# Refining a minibinder against an archaeal DUF2283 protein

The surface this binder covers is mostly the face of a β-sheet, where hydrophobic side chains lie among charged and polar ones, bordered by loops. It belongs to the target, a DUF2283 domain-containing protein from Archaea. The binder is a 63-residue miniprotein that meets it with four strands and nearby loops.

Target sequence: MEKRKFVFMYDDFSDRLLISCKDKNETISGSARVLNLVLTFTTNNKVVGIELKNASKYLESLRINPKILNNLSNAEIVFQQQRDGYLIYFILYAGEEVERVPYNVISREPILN

Starting binder sequence: ERLLNWDDVGLHQVKLYEDEDDDGNDVYIIYVIDFEEGKIKAYYFTDEDEALKKYEEIVKELQ

A model of the two together, with the target as the first chain:
Amino acid sequence: MEKRKFVFMYDDFSDRLLISCKDKNETISGSARVLNLVLTFTTNNKVVGIELKNASKYLESLRINPKILNNLSNAEIVFQQQRDGYLIYFILYAGEEVERVPYNVISREPILN
Amino acid sequence: ERLLNWDDVGLHQVKLYEDEDDDGNDVYIIYVIDFEEGKIKAYYFTDEDEALKKYEEIVKELQ
């Protein structure tokens, strides 16, 4: 089984964390905004991209050192649909340091553009 | 901030955002996500028309 490869960037100019994992054969249908989060979907309603605005402040609110954003060696997302919304984990890697950052989205239906 | 435009162009995705700098002035940001090389590039503009021109140039070149 082939591991998903994530494309990632922390843009400290705008304090925006971008993480994306789209395969060649997937087609983007649109994006939806939920608070500080922008989700990108394929035509099959798969989440293939996520962007978090104010990422450093969000990490601080969880008592996570935001300096990890400036030293990323890898980043991943895990998206889980739940009964009343979504649970998203940002998995941030800086060398041997790993932070699992939760983001809960409460919605009765998927948020689509 | 606002996502003004996006395109899915082959092995790339291009996004154009309208955002604000620390002083509250408009800034326009283009992200070019390269899924083949695994990189993201950013371009910054203070003028919307210049940003839109660059956006269209990038999309056209990737086609």

Every structure and binding effect here is a computed estimate, not a laboratory measurement. Each candidate adds mutations to the parent sequence, the best design so far, and is compared with it. Mutations are always in the binder, and because they come in groups, their individual effects remain uncertain.

## The tyrosines facing target D11

Y31→W + I40→L gives a large predicted loss. In the parent sequence, Y31 hydrogen-bonds to target D11, S14 and R16, while I40 rests against target V7, F8 and M9. The candidate cannot be placed reliably on the target, so its contacts are unknown. Tryptophan is bulkier and lacks tyrosine's hydroxyl, which may disrupt that polar network.

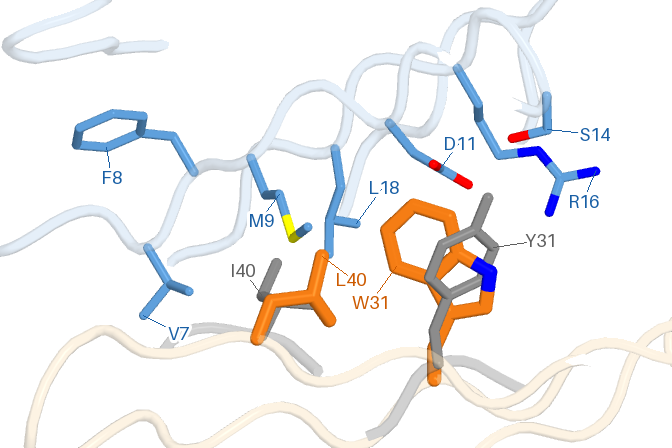
Y31→W + I40→L near target V7, M9, D11, S14 and R16, with old side chains gray, new ones orange and target residues blue. Throughout, dashed lines are the polar contacts of just the one model drawn; the description keeps to bonds found in a majority of the models.

Y31→R + F35→M is also predicted to be severely damaging. Arginine forms a salt bridge with target D11 and keeps the bond to S14, but brings positive charge close to target R16. Methionine reaches target V7 and C21 while giving up K22. A neutral hydroxyl probably suits a site between opposite charges better than arginine does.

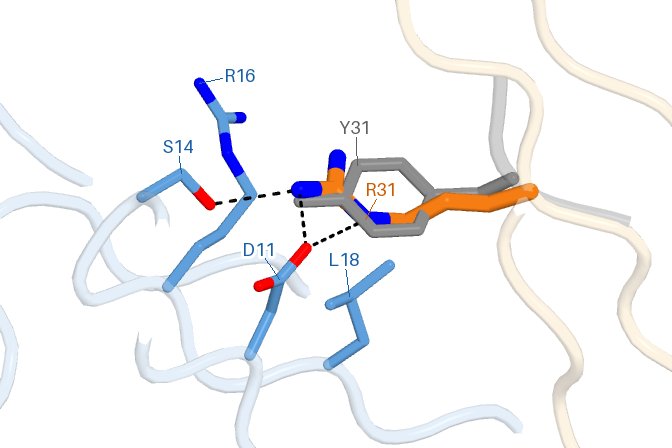
Y31→R with target D11, S14, R16 and L18.

L11→E + A42→S + Y44→H brings a predicted loss. Binder positions 11 and 42 keep their contacts. Histidine, in the fourth strand, preserves tyrosine's hydrogen bond to target D11 and its packing on F13, but no longer packs against D11. Binder W6 also loses contact with target I28 and S29. The hydrogen bond alone may not replace the larger ring's fit.

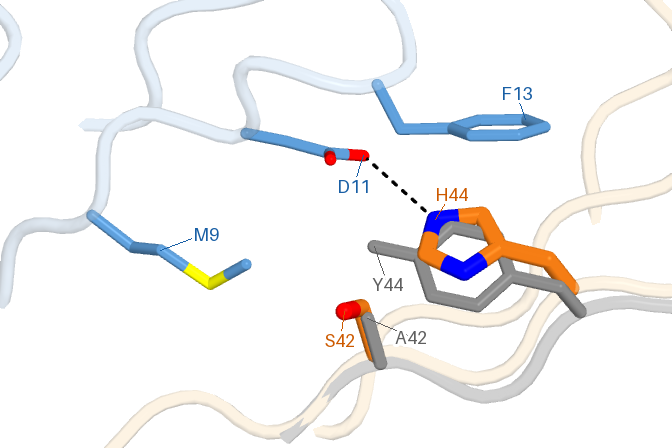
Y44→H + A42→S with target M9, D11 and F13.

## The middle strands and their neighbors

K15→T + I33→L + G38→M is predicted to be damaging. In the second strand, K15 hydrogen-bonds to target T40 and forms a salt bridge with E51; short, neutral threonine holds neither. Leucine only grazes the target, as isoleucine did. Methionine adds packing on target K5, F6 and V7, apparently too little to compensate.

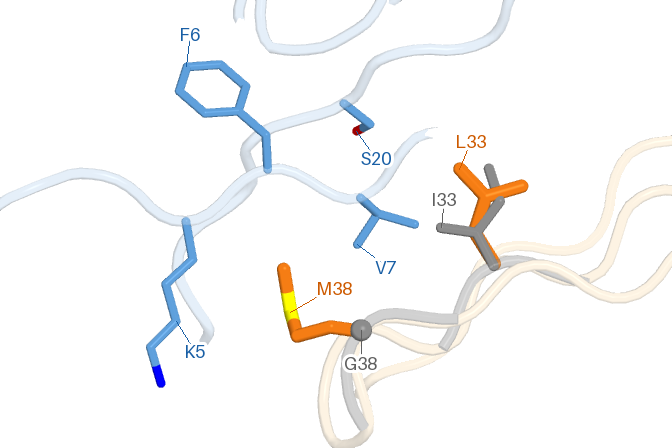
G38→M + I33→L with target K5, F6, V7 and S20.

With G10→W + K15→H, the result is again a predicted loss. Histidine hydrogen-bonds to target E51, but the salt bridge and the link to T40 are gone. Tryptophan, for all its size, only brushes target K22, as glycine did. Lysine's reach and charge seem to matter.

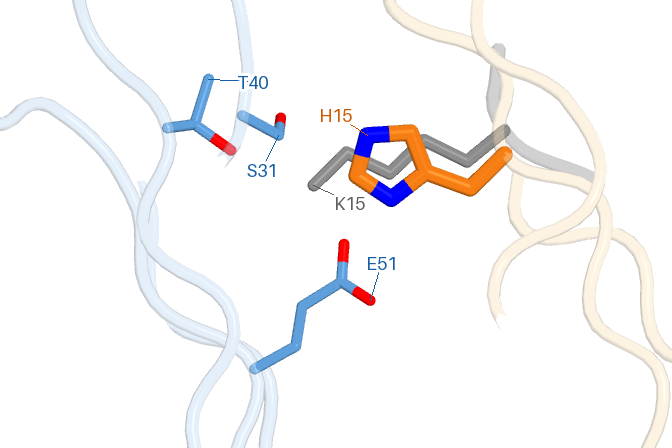
K15→H with target S31, T40 and E51.

K15→H + I29→R + Y44→I produces a large predicted loss. No dependable complex emerges. Besides removing the lysine, it replaces binder I29 and Y44, which both pack on target F13, and discards the hydroxyl that bonds to target D11. Any of these could contribute.

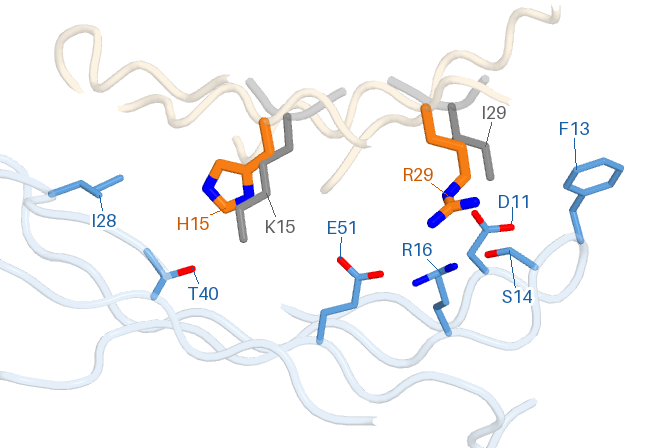
I29→R + K15→H with target D11, F13, R16, T40 and E51.

E1→A + K15→R + Y44→F is predicted to be strongly damaging, and its placement is again uncertain. Alanine cannot make E1's salt bridges to target R16 and R33, phenylalanine has no hydroxyl for target D11, and arginine keeps lysine's charge in a different shape. Two chemically conservative mutations do not guarantee a small effect.

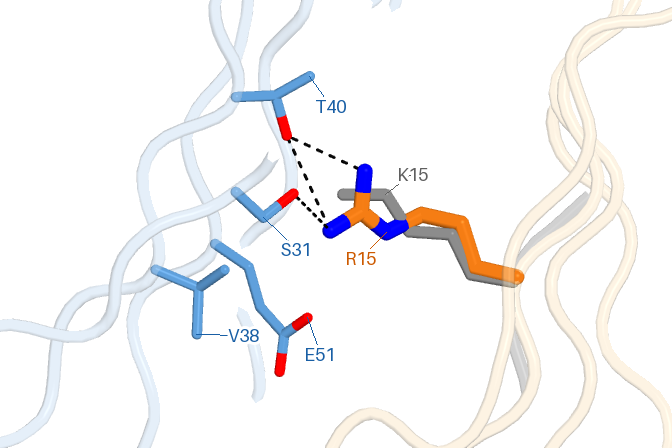
K15→R with target S31, V38, T40 and E51.

G10→S + I33→A leads to a predicted loss. Both original residues are only marginally in contact with the target, and neither replacement touches it consistently. Elsewhere, binder D8 loses its hydrogen bond to the backbone of target I28, and binder K15 and Y17 lose some packing. The mutated positions may help hold their neighbors in place.

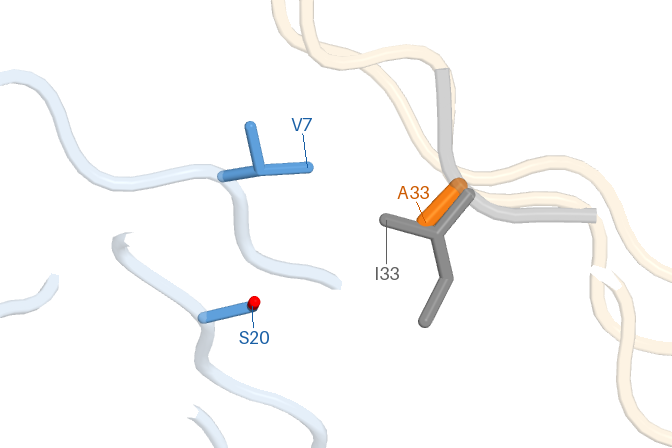
I33→A with target V7 and S20.

## The hydrophobic patch and its borders

E1→D + F35→Y + K39→N yields a predicted gain and becomes the parent sequence. Aspartate keeps the salt bridges to target R16 and R33, and packs on K53 instead of R33. Tyrosine, in a binder loop, retains packing on target S20 and K22, extends it to V7 and C21, and hydrogen-bonds to S20. Position 39 stays peripheral. The tyrosine is a plausible source of the gain, though it is not tested alone.

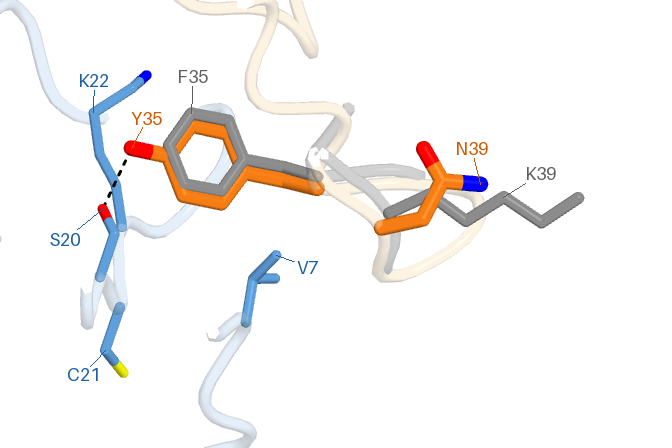
F35→Y + K39→N with target V7, S20, C21 and K22.

For R2→F + V27→I + Y44→E, a large loss is predicted. Position 2 loses a faint contact with target R33, and isoleucine packs on target F13 as valine did. Glutamate puts a negative charge beside target D11, where tyrosine offered a hydrogen bond, making repulsion the likeliest explanation.

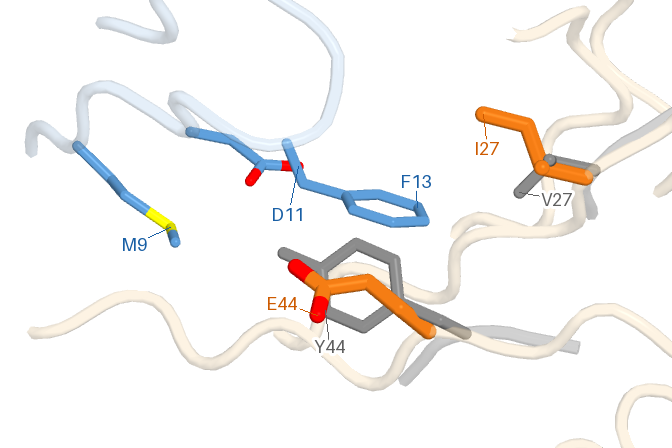
Y44→E + V27→I with target M9, D11 and F13.

V27→I + E36→Q + I40→A is predicted to be damaging. Position 27 still meets target F13, and position 36 gives up only a glancing contact with target K5. Alanine keeps target M9 but no longer reaches V7 or F8, probably leaving this hydrophobic patch underfilled.

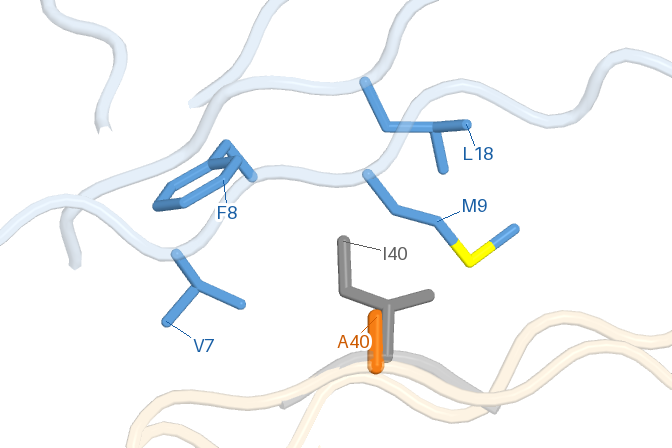
I40→A with target V7, F8, M9 and L18.

Y17→E + I40→E causes a large predicted loss. E17 gains a salt bridge to target R16 but sits near target E51, trading a hydrogen bond for likely repulsion. E40 lies against target V7, M9 and L18, an oily setting that should be costly for a charge. Binder K15 and D19 also lose their respective links to target T40 and K53.

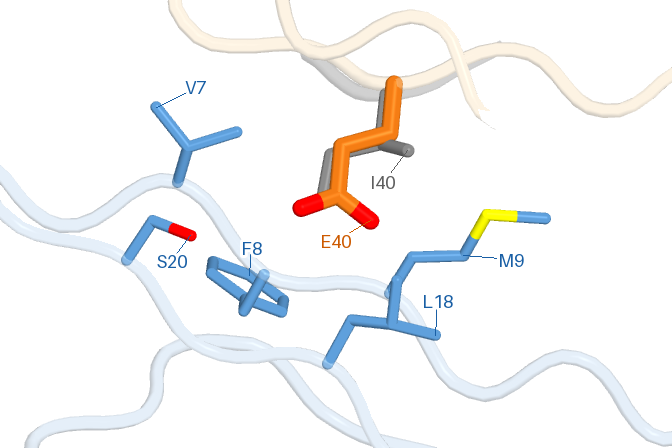
I40→E with target V7, F8, M9, L18 and S20.

## The amino terminus and the binder's loops

D1→W + D8→Y + Y31→V is predicted to be heavily damaging. No convincing binding arrangement is found. The mutations remove the acids that pair with target R16, R33 and K22, along with Y31's hydrogen-bonding ring, so several anchors disappear together.

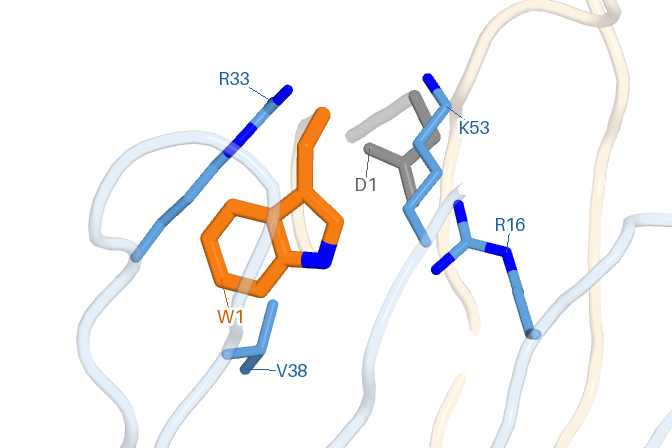
D1→W with target R16, R33, V38 and K53.

D1→N + E36→S + I40→V is predicted to be tolerated, with no clear change, and the parent sequence stays. Asparagine replaces the salt bridges with hydrogen bonds to target R16 and, through backbone, R33, suggesting that charge is not essential here. Serine makes no lasting contact. Valine packs only on target M9, as alanine did, so the contacts do not explain why this candidate fares better; its extra hydrophobic bulk may help.

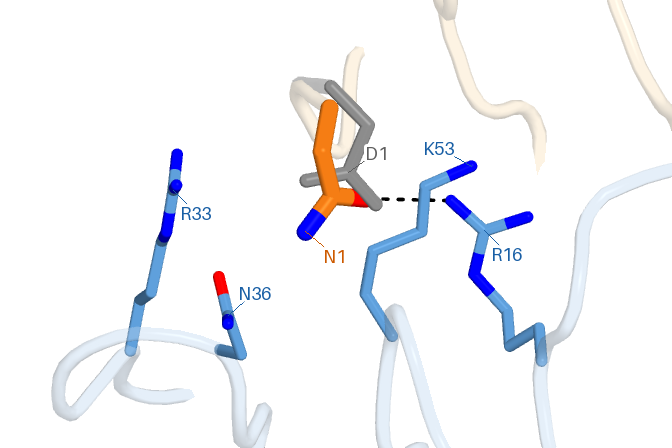
D1→N with target R16, R33, N36 and K53.

G10→P + E36→K results in a predicted loss. Proline just skims target K22 and K24, and lysine makes no stable contact, which explains little. Every candidate replacing G10 has fared worse, so this loop may need glycine's backbone freedom.

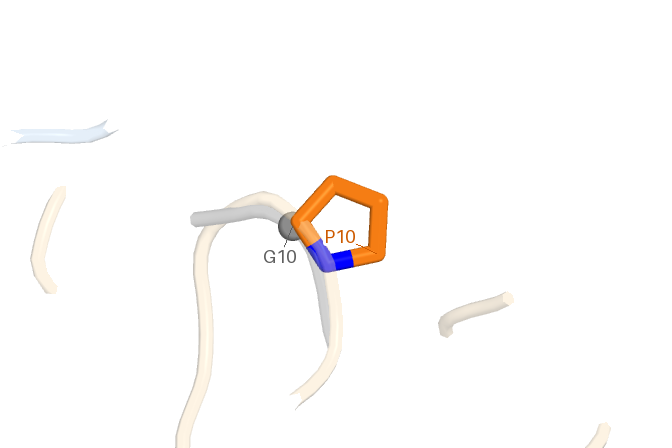
G10→P, with no target residue near enough to be drawn.

## The sheet center and its charged edge

Q13→L + I33→F is predicted to be advantageous, and both mutations enter the parent sequence. Leucine touches target I28 more lightly than glutamine did. Phenylalanine, in the third strand, trades isoleucine's contact with target V7 for packing on L18, S20 and E51. New hydrogen bonds link the backbone at binder G10 to target K22, and binder K15 to target S31. The ring plausibly fills space that isoleucine, leucine and alanine leave open, although L13 may contribute.

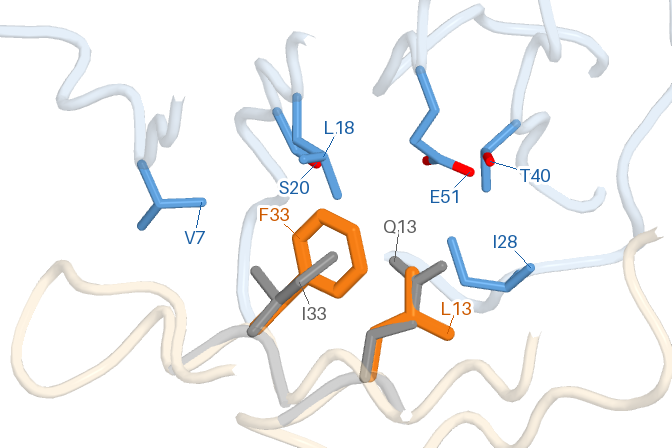
I33→F + Q13→L with target L18, S20, I28, T40 and E51.

D1→Q + D19→T + A42→L incurs a large predicted loss. Glutamine hydrogen-bonds to target R16 but lets go of R33 and K53. Threonine abandons D19's salt bridges to target R16 and K53. Leucine adds packing on target D11, while binder Y31 loses its bond to R16, perhaps through crowding. Since a neutral residue is tolerated at position 1, positions 19 and 42 are the stronger suspects.

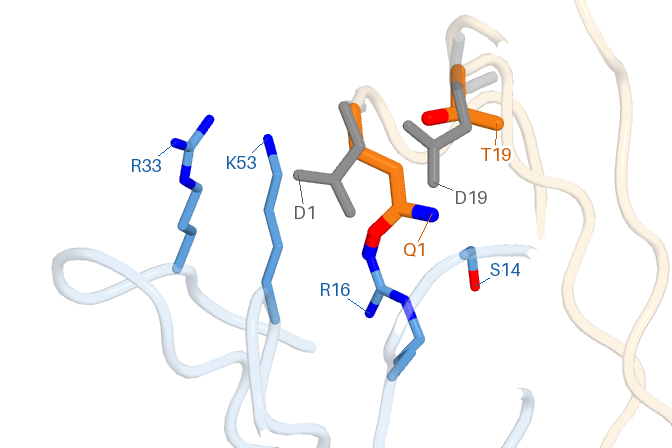
D1→Q + D19→T with target S14, R16, R33 and K53.

D1→E + L3→Y comes out as a predicted loss. Glutamate keeps both salt bridges and tyrosine packs on target S31, which leucine only grazed, but binder F33 loses contact with target E51. The added bulk may shift the interface, though the contacts leave the cause unclear.

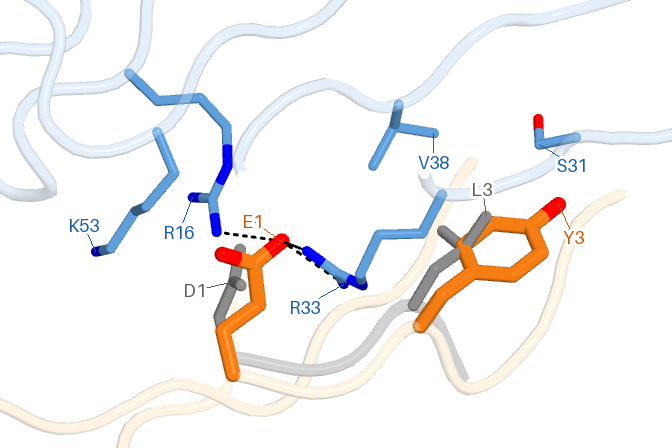
D1→E + L3→Y with target R16, S31, R33, V38 and K53.

## The interface as a whole

The best design carries E1→D + Q13→L + I33→F + F35→Y + K39→N. It shows a large predicted gain over the start, with a confidently modelled interface.

Its sequence: DRLLNWDDVGLHLVKLYEDEDDDGNDVYIIYVFDYEEGNIKAYYFTDEDEALKKYEEIVKELQ

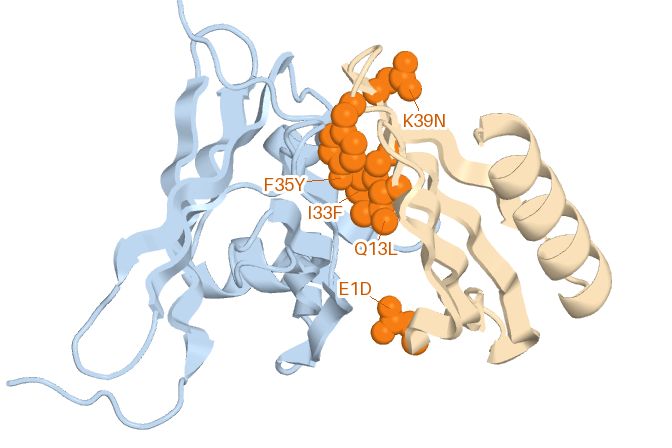
The whole final complex, with the target pale blue, the binder pale orange and side chains that differ from the start as orange spheres.

The predictions favor aromatic side chains across the target's sheet. Binder Y31 and Y44 combine ring packing with hydrogen bonds to target D11, F33 covers target L18 and S20, and Y35 packs against and bonds to target S20. Position 40 suits isoleucine, or perhaps valine, against target M9. Binder W6, never varied, lies along target I28 to G30.

Around this core, the predictions favor lysine at binder position 15 for target T40 and E51, tyrosine at 17 between target R16 and E51, and aspartate at 19 for target R16 and K53. Position 1 suits a short acidic or amide side chain, and position 10 glycine. They disfavor charge on the hydrophobic patch, acids beside target D11 or E51, and a positive group near target R16, even when the mutation creates a new salt bridge.